Client: The target is bacterial large ribosomal subunit protein bL21: MLAVIATGGKQYLVKNGEVLKIEKLEVVAGDKVNFDKVLLMADDDGSNAKVGTPYLDGVKVEANVVRQGKNRTLRVEKFKRKVRYHKVHGQRQRFTEVKFA

The starting minibinder is: SEEDEAMVRRMIEAGAAAVAEMKRRGLESEEAAMAVMREHLRPFKRSKSELVTILLRYLRKYQKRLPPEVVNQGVDEIMFHVREAQAEEAAANQ

This is the structural model for those sequences.
Amino acid sequence: MLAVIATGGKQYLVKNGEVLKIEKLEVVAGDKVNFDKVLLMADDDGSNAKVGTPYLDGVKVEANVVRQGKNRTLRVEKFKRKVRYHKVHGQRQRFTEVKFA
Amino acid sequence: SEEDEAMVRRMIEAGAAAVAEMKRRGLESEEAAMAVMREHLRPFKRSKSELVTILLRYLRKYQKRLPPEVVNQGVDEIMFHVREAQAEEAAANQ
């Protein structure tokens, strides 16, 4: 099963058994979460895709919370291109790491 | 394949250009937005199901290494192709 879920203003392509970092949720490690904003479901090879309008009704994607954390900022990528004076605060993005059932 | 991966990158760029044009024109109707997207993606002449499969495989392989906005654009293009296929099927059944 492949699915596209929407959470935290972002969209994620997910697969059973996959571990993925997503926008922070107010949960603790070991919690079970259900994502009910599912935009697309497909077979593992991408076939038989079904698309919601905007979300598939009666479809939920389940995951288990692995941990909470913070990423390194992405400022290094931007500074490679043009400006040393680009205003950057070392803002660490918070995330929730989950494992999809 | 290297050819498929290069094509996906071009498709994502074309879709981003379509989104930029939709914003410049202030398009709010779904049909008008779909028409703009269709025009920008016209050069990619594979079947709809094939394009969806290739996009899903690419995103599946590279999602963790791509900027989130690139992943989101790829997902939007997947959904565009699926909706187009659904519309063609519905019209054929009338």

Consultant: Every structure and outcome here is a model's prediction, plausible but untested by experiment.

Client: What happens with binder Leu56 to Met, Arg60 to Tyr and Ile78 to Val?

Consultant: That candidate is computed to be unfavorable. In the starting design, our incumbent, Leu56 and Arg60 both rest against target Leu2, while Ile78 grazes target Leu40. The candidate has no reliable placement, and the substitutions' effects cannot be separated.

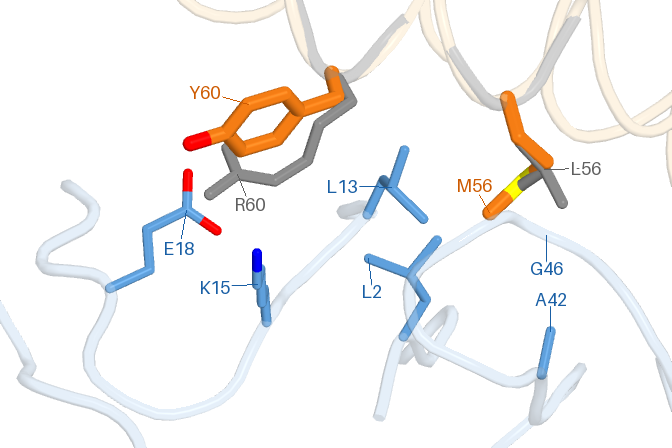
Arg60 to Tyr and Leu56 to Met, overlaid on the earlier pose near target Leu2 and Leu13, with old side chains gray, new ones orange and target residues blue. Throughout, dashed lines are the polar contacts of just the one model drawn; the text follows the consensus of the predictions, so the two can differ.

Client: And Lys64 to Met with Val75 to Arg?

Consultant: A large predicted loss. Lys64 hydrogen-bonds to target Val19's backbone, and Val75 nestles against target Val4 and Gln11. The new pose is uncertain, but a long, charged arginine probably suits valine's snug site poorly.

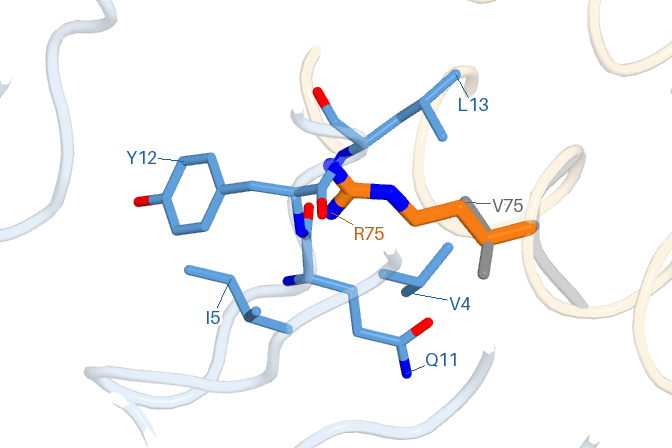
Val75 to Arg, overlaid on the earlier pose near target Val4 and Gln11.

Client: What about Arg60 to Ile and Val75 to Asp?

Consultant: The predicted effect is strongly negative, with no dependable pose. Isoleucine removes a like charge near target Lys15, but any benefit may be outweighed by the cost of burying aspartate against target Val4.

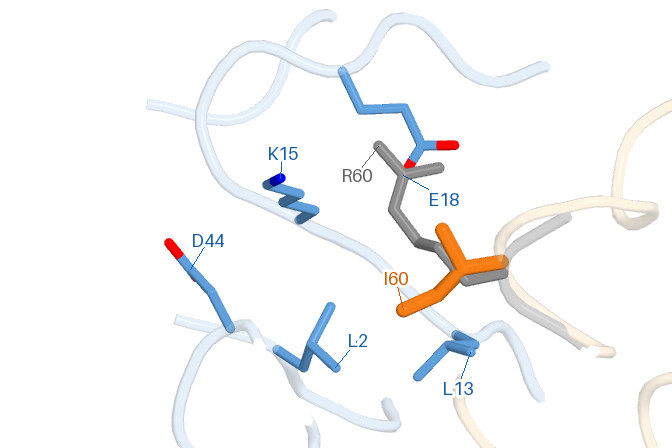
Arg60 to Ile, overlaid on the earlier pose near target Leu2 and Lys15.

Client: Arg57 to Lys and Lys64 to Ser?

Consultant: Essentially no predicted change, so the incumbent stays. A faint touch on target Asp45 and the hydrogen bond to target Val19 both disappear, suggesting neither matters much.

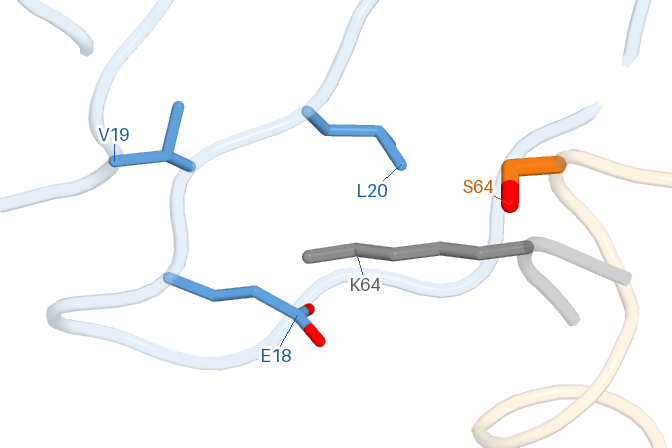
Lys64 to Ser near target Glu18, Val19 and Leu20.

Client: How about Gln63 to Ala with Val71 to Ile?

Consultant: It comes out behind in the prediction, without a trustworthy pose. Gln63 lies against target Leu13 and hydrogen-bonds to its backbone, a bond alanine's side chain cannot make. Val71 has no steady contact, but its substitution may contribute.

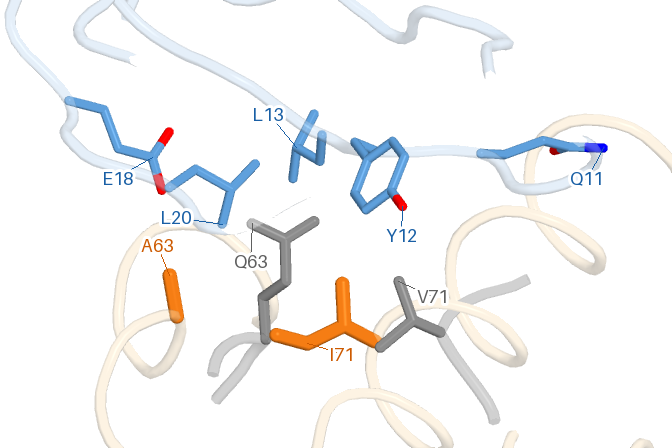
Gln63 to Ala and Val71 to Ile near target Gln11, Tyr12 and Leu13.

Client: Arg57 to Ser alone?

Consultant: The prediction is about level, and the incumbent remains. Serine gives up the glancing contact with target Asp45, which again looks dispensable.

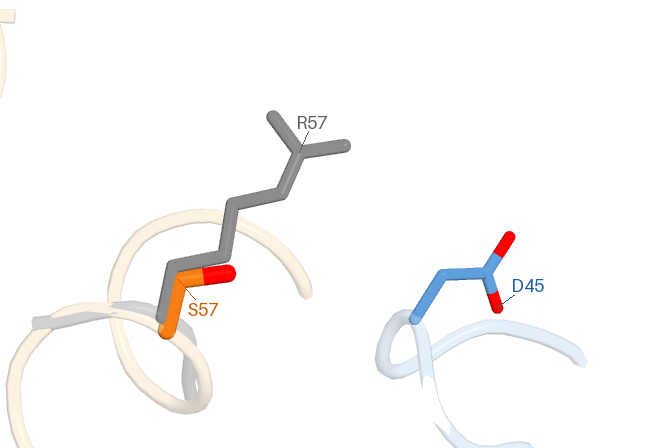
Arg57 to Ser near target Asp45.

Client: Gln63 to Leu, Met79 to Gln and Arg83 to Leu?

Consultant: The modelled interaction gets much weaker, and the pose is unresolved. Leucine side chains cannot replace the hydrogen bonds from Gln63 and Arg83 to the backbones of target Leu13 and Gly52. Glutamine also brings polarity where Met79 covers greasy target Leu39 and Val51. Any of these could be responsible.

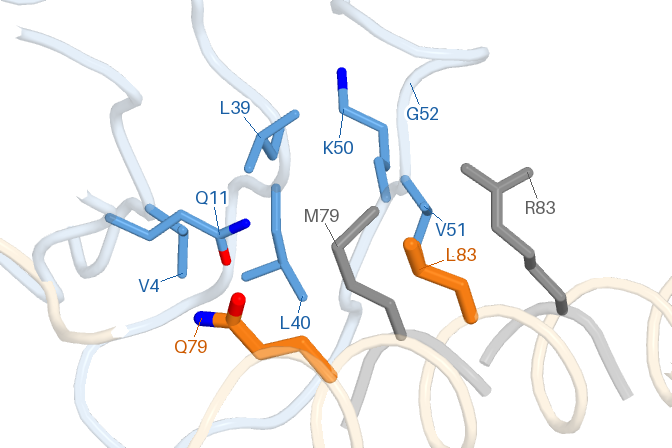
Met79 to Gln and Arg83 to Leu, overlaid on the earlier pose near target Leu39, Val51 and Gly52.

Client: What does Gly74 to Leu do?

Consultant: It gives a predicted gain and becomes the incumbent. Neither residue holds a target contact, but leucine favors helices more than glycine and may steady helix 4. Arg60, Gln63 and Asn72 gain contacts with target Leu13, Tyr12 and Gln11 respectively, while Lys64 loses its hydrogen bond.

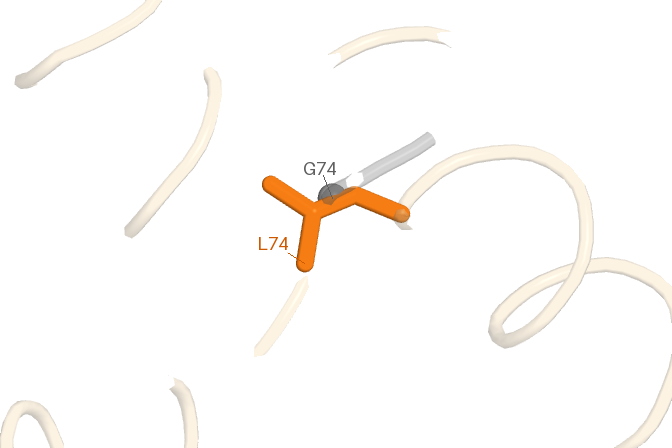
Gly74 to Leu, with no target residue close enough to draw.

Client: Arg60 to Gln with Gln63 to Gly?

Consultant: This falls far behind in the prediction, with no clear placement. Both original residues lean on target Leu13. Glycine removes the side chain that also meets target Tyr12, and it may loosen helix 3.

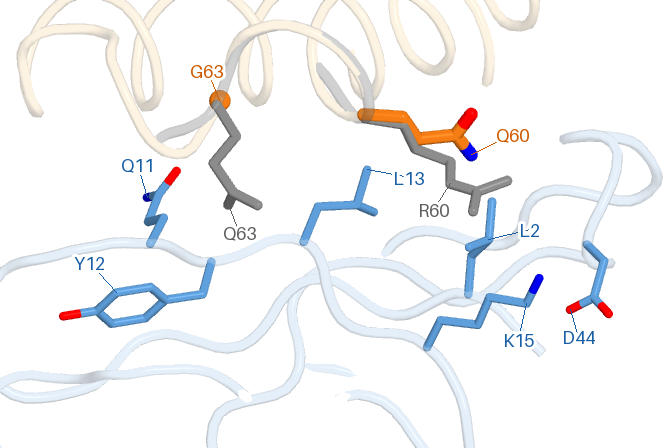
Arg60 to Gln and Gln63 to Gly, overlaid on the earlier pose near target Tyr12 and Leu13.

Client: Val19 to Leu, Ala33 to Lys and Ile78 to Thr?

Consultant: The predicted effect is positive, and all three carry forward. None of the new residues steadily touches the target, so the benefit seems indirect. Val52 and Leu56 now meet target Leu40, and Leu59 meets target Leu13, while Val82 and Arg83 lose contacts with target Ala49 and Val51 respectively.

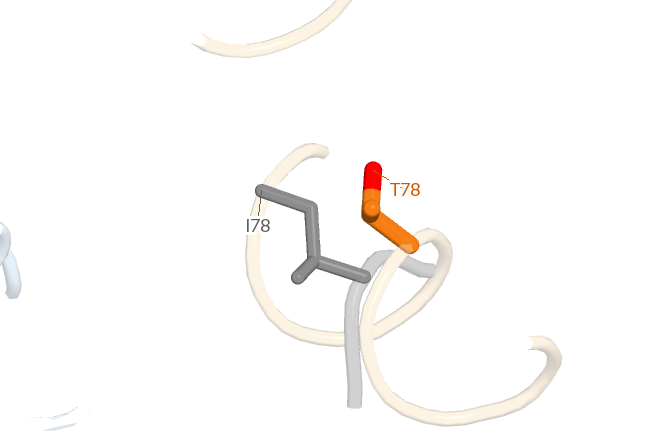
Ile78 to Thr, with the old binder overlaid on the new pose and no target residue within drawing range.

Client: Arg65 to Lys and His81 to Asn?

Consultant: The pair is computed to be favorable and joins the incumbent. The contacts do not explain why: neither position engages the target, and Lys64 loses a salt bridge with target Glu18.

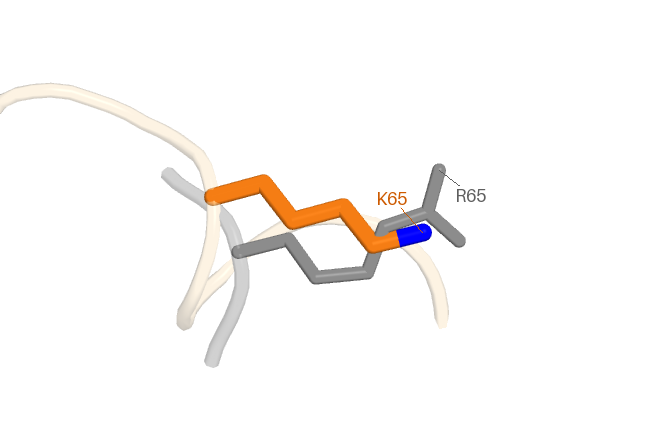
Arg65 to Lys, with no target residue near enough to show.

Client: Leu56 to Arg, Leu59 to Met and Asp76 to Asn?

Consultant: A large predicted loss, leaving the pose in doubt. The leucines cover target Leu40 and Leu13, and Asp76 hydrogen-bonds to target Gln11. Putting charge on that hydrophobic surface is a plausible cause, though it is not isolated.

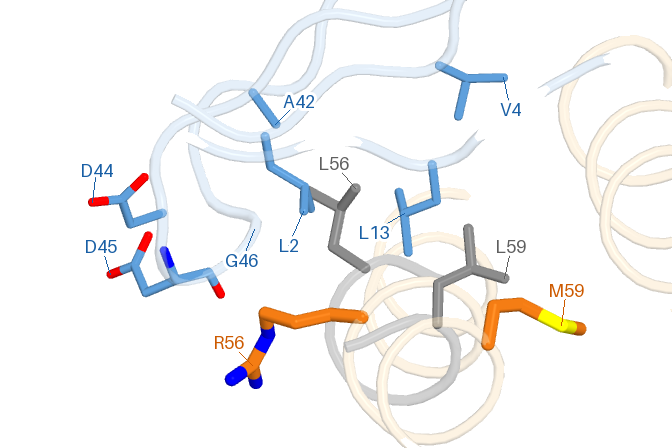
Leu56 to Arg and Leu59 to Met near target Leu2, Val4 and Leu13.

Client: Arg60 to Trp with Gln63 to Leu?

Consultant: The prediction is strongly unfavorable, and no convincing pose emerges. Tryptophan may crowd target Leu13, while leucine cannot reproduce Gln63's hydrogen bond to that residue's backbone.

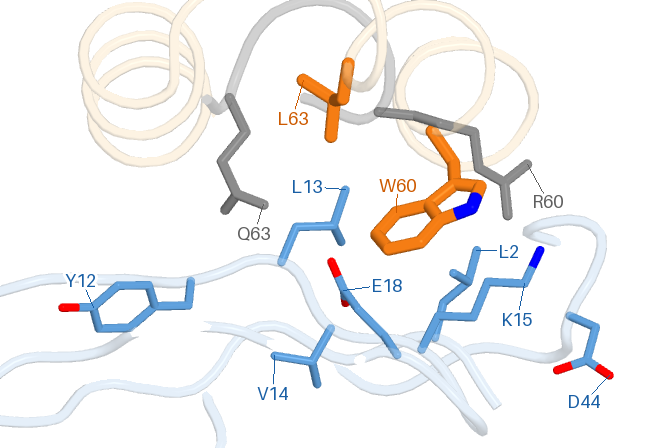
Arg60 to Trp and Gln63 to Leu near target Tyr12, Leu13 and Lys15.

Client: Lys48 to Arg and Leu55 to Val?

Consultant: The modelled interaction weakens sharply. Lys48's hydrogen bond to target Ala49's backbone disappears, and both position 55 and Leu56 lose touch with target Leu40. Thr53 and Arg57 gain backbone hydrogen bonds to target Gly46 and Asp45, apparently without compensating.

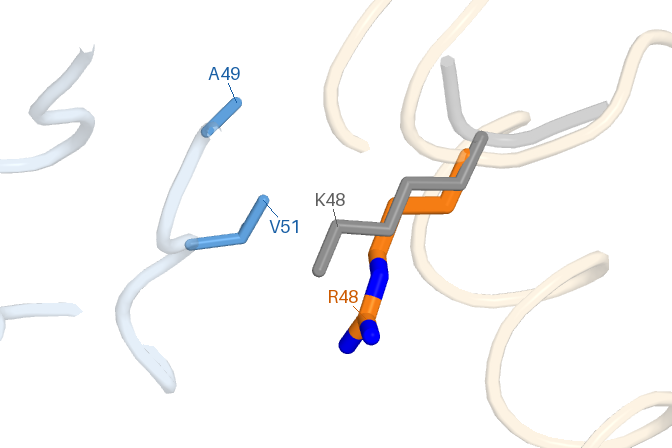
Lys48 to Arg near target Ala49 and Val51.

Client: Glu89 to Ala?

Consultant: The predicted effect is neutral, so it is not adopted. Position 89 has no steady target contact either way, although Met79 picks up target Leu40.

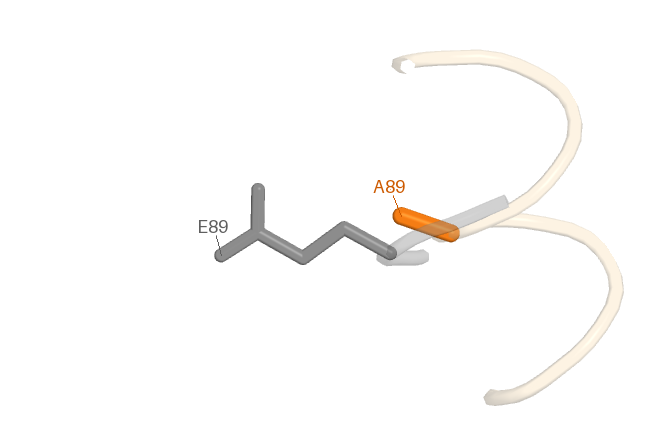
Glu89 to Ala, with no target residue close enough to draw.

Client: Val71 to Ser?

Consultant: It comes out far behind in the prediction. Valine only brushes target Gln11, yet with serine that touch goes and distant Val82 loses target Val51. Perhaps valine's hydrophobic bulk helps position helix 4.

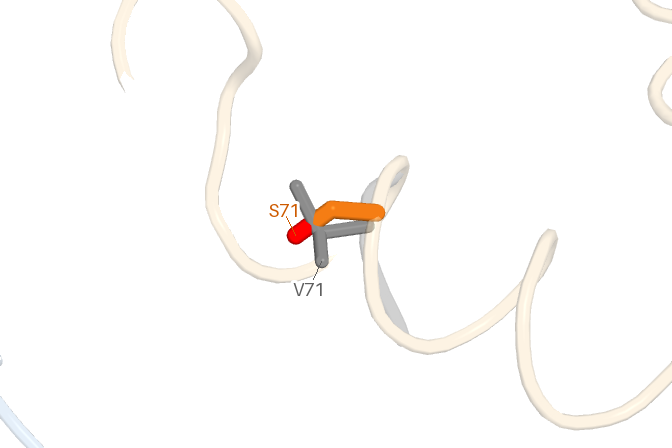
Val71 to Ser, with the old binder overlaid on the new pose and no target residue within drawing range.

Client: Lys64 to Ile, Asn72 to Tyr and Val82 to Ile?

Consultant: The predicted effect is heavily negative, with no secure pose. Lys64 only skims the target, but Asn72 hydrogen-bonds to the backbones of target Gly9 and Gln11, an arrangement tyrosine is unlikely to match. Enlarging Val82 against target Val51 could also hurt.

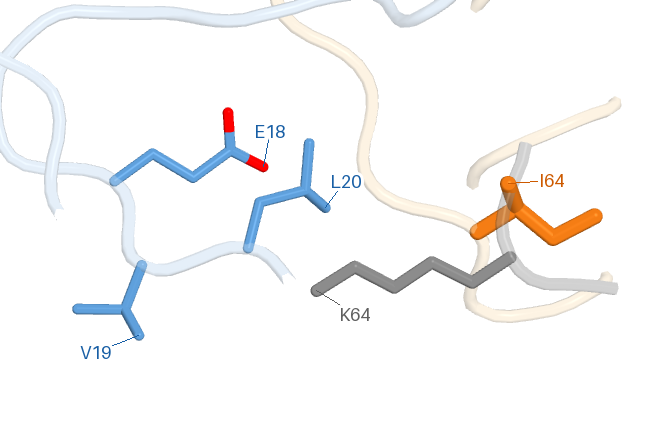
Lys64 to Ile, overlaid on the earlier pose near target Glu18, Val19 and Leu20.

Client: Val52 to Ser, Asp76 to Glu and Met79 to Arg?

Consultant: A large predicted loss. Glu76 keeps the hydrogen bond to target Gln11, and Arg79 even adds bonds to the backbones of target Gly52 and Pro54. However, Ser52 loses target Leu40 and hardly reaches target Ala49. Lost hydrophobic contact, or arginine's charge beside target Leu39 and Val51, may outweigh the added bonds.

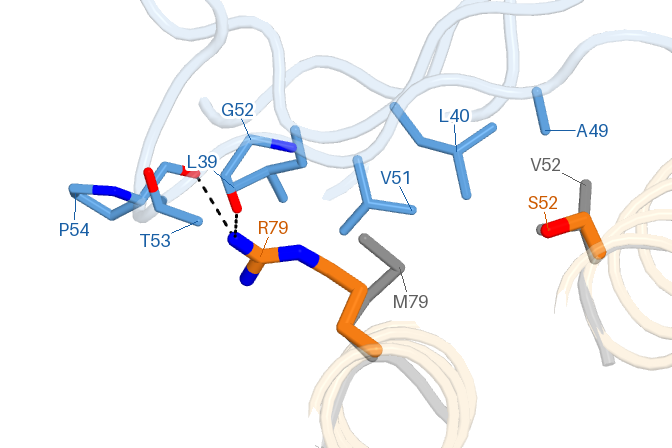
Met79 to Arg and Val52 to Ser near target Leu39, Leu40, Ala49 and Val51.

Client: Glu77 to Met?

Consultant: The modelled interaction gets stronger, making this the incumbent. Neither side chain steadily contacts the target, so helix 4 may be settling differently: Arg83 gains target Pro54 and Gln86 gains target Val51, while Met79 leaves that valine.

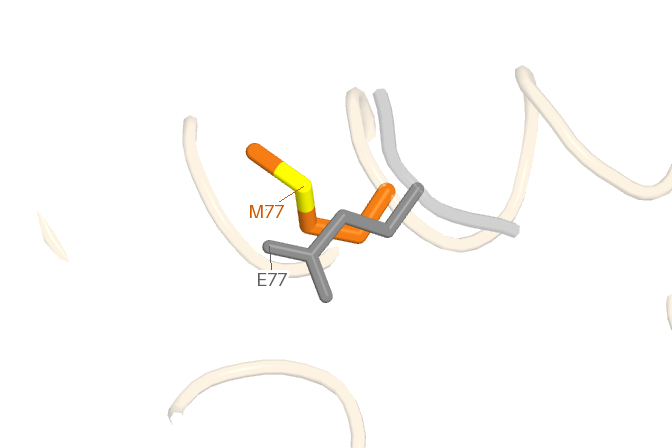
Glu77 to Met, with no target residue near enough to show.

Client: Which design is best overall?

Consultant: This incumbent, far ahead of the start in the prediction and with a confidently modelled interface: SEEDEAMVRRMIEAGAAALAEMKRRGLESEEAKMAVMREHLRPFKRSKSELVTILLRYLRKYQKKLPPEVVNQLVDMTMFNVREAQAEEAAANQ

It carries Val19 to Leu, Ala33 to Lys, Arg65 to Lys, Gly74 to Leu, Glu77 to Met, Ile78 to Thr and His81 to Asn.

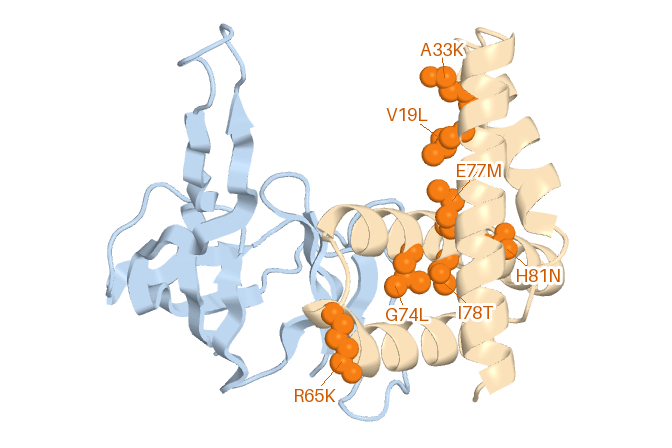
The final complex, with the target pale blue, the binder pale orange and side chains that differ from the start as orange spheres.

Client: So what does this target want from a binder?

Consultant: The predictions favor hydrophobic side chains from helices 3 and 4: Val52 and Leu56 on target Leu40, Leu59 on target Leu13, Val75 on target Val4, Met79 on target Leu39 and Val82 on target Val51.

Around these, they favor hydrogen-bonding side chains. Arg60 reaches the backbone of target Asp44, Gln63 that of target Leu13, Asn72 those of target Gly9 and Gln11, and Arg83 those of target Gly52 and Pro54. Asp76 also bonds to target Gln11.

The predicted gains come from positions without steady target contact, most clearly Leu74 and Met77, which may support the binding helices. The predictions argue against serine at binder position 71. They also disfavor charge at the hydrophobic contacts and nonpolar replacements for Gln63, though that evidence comes from combined substitutions.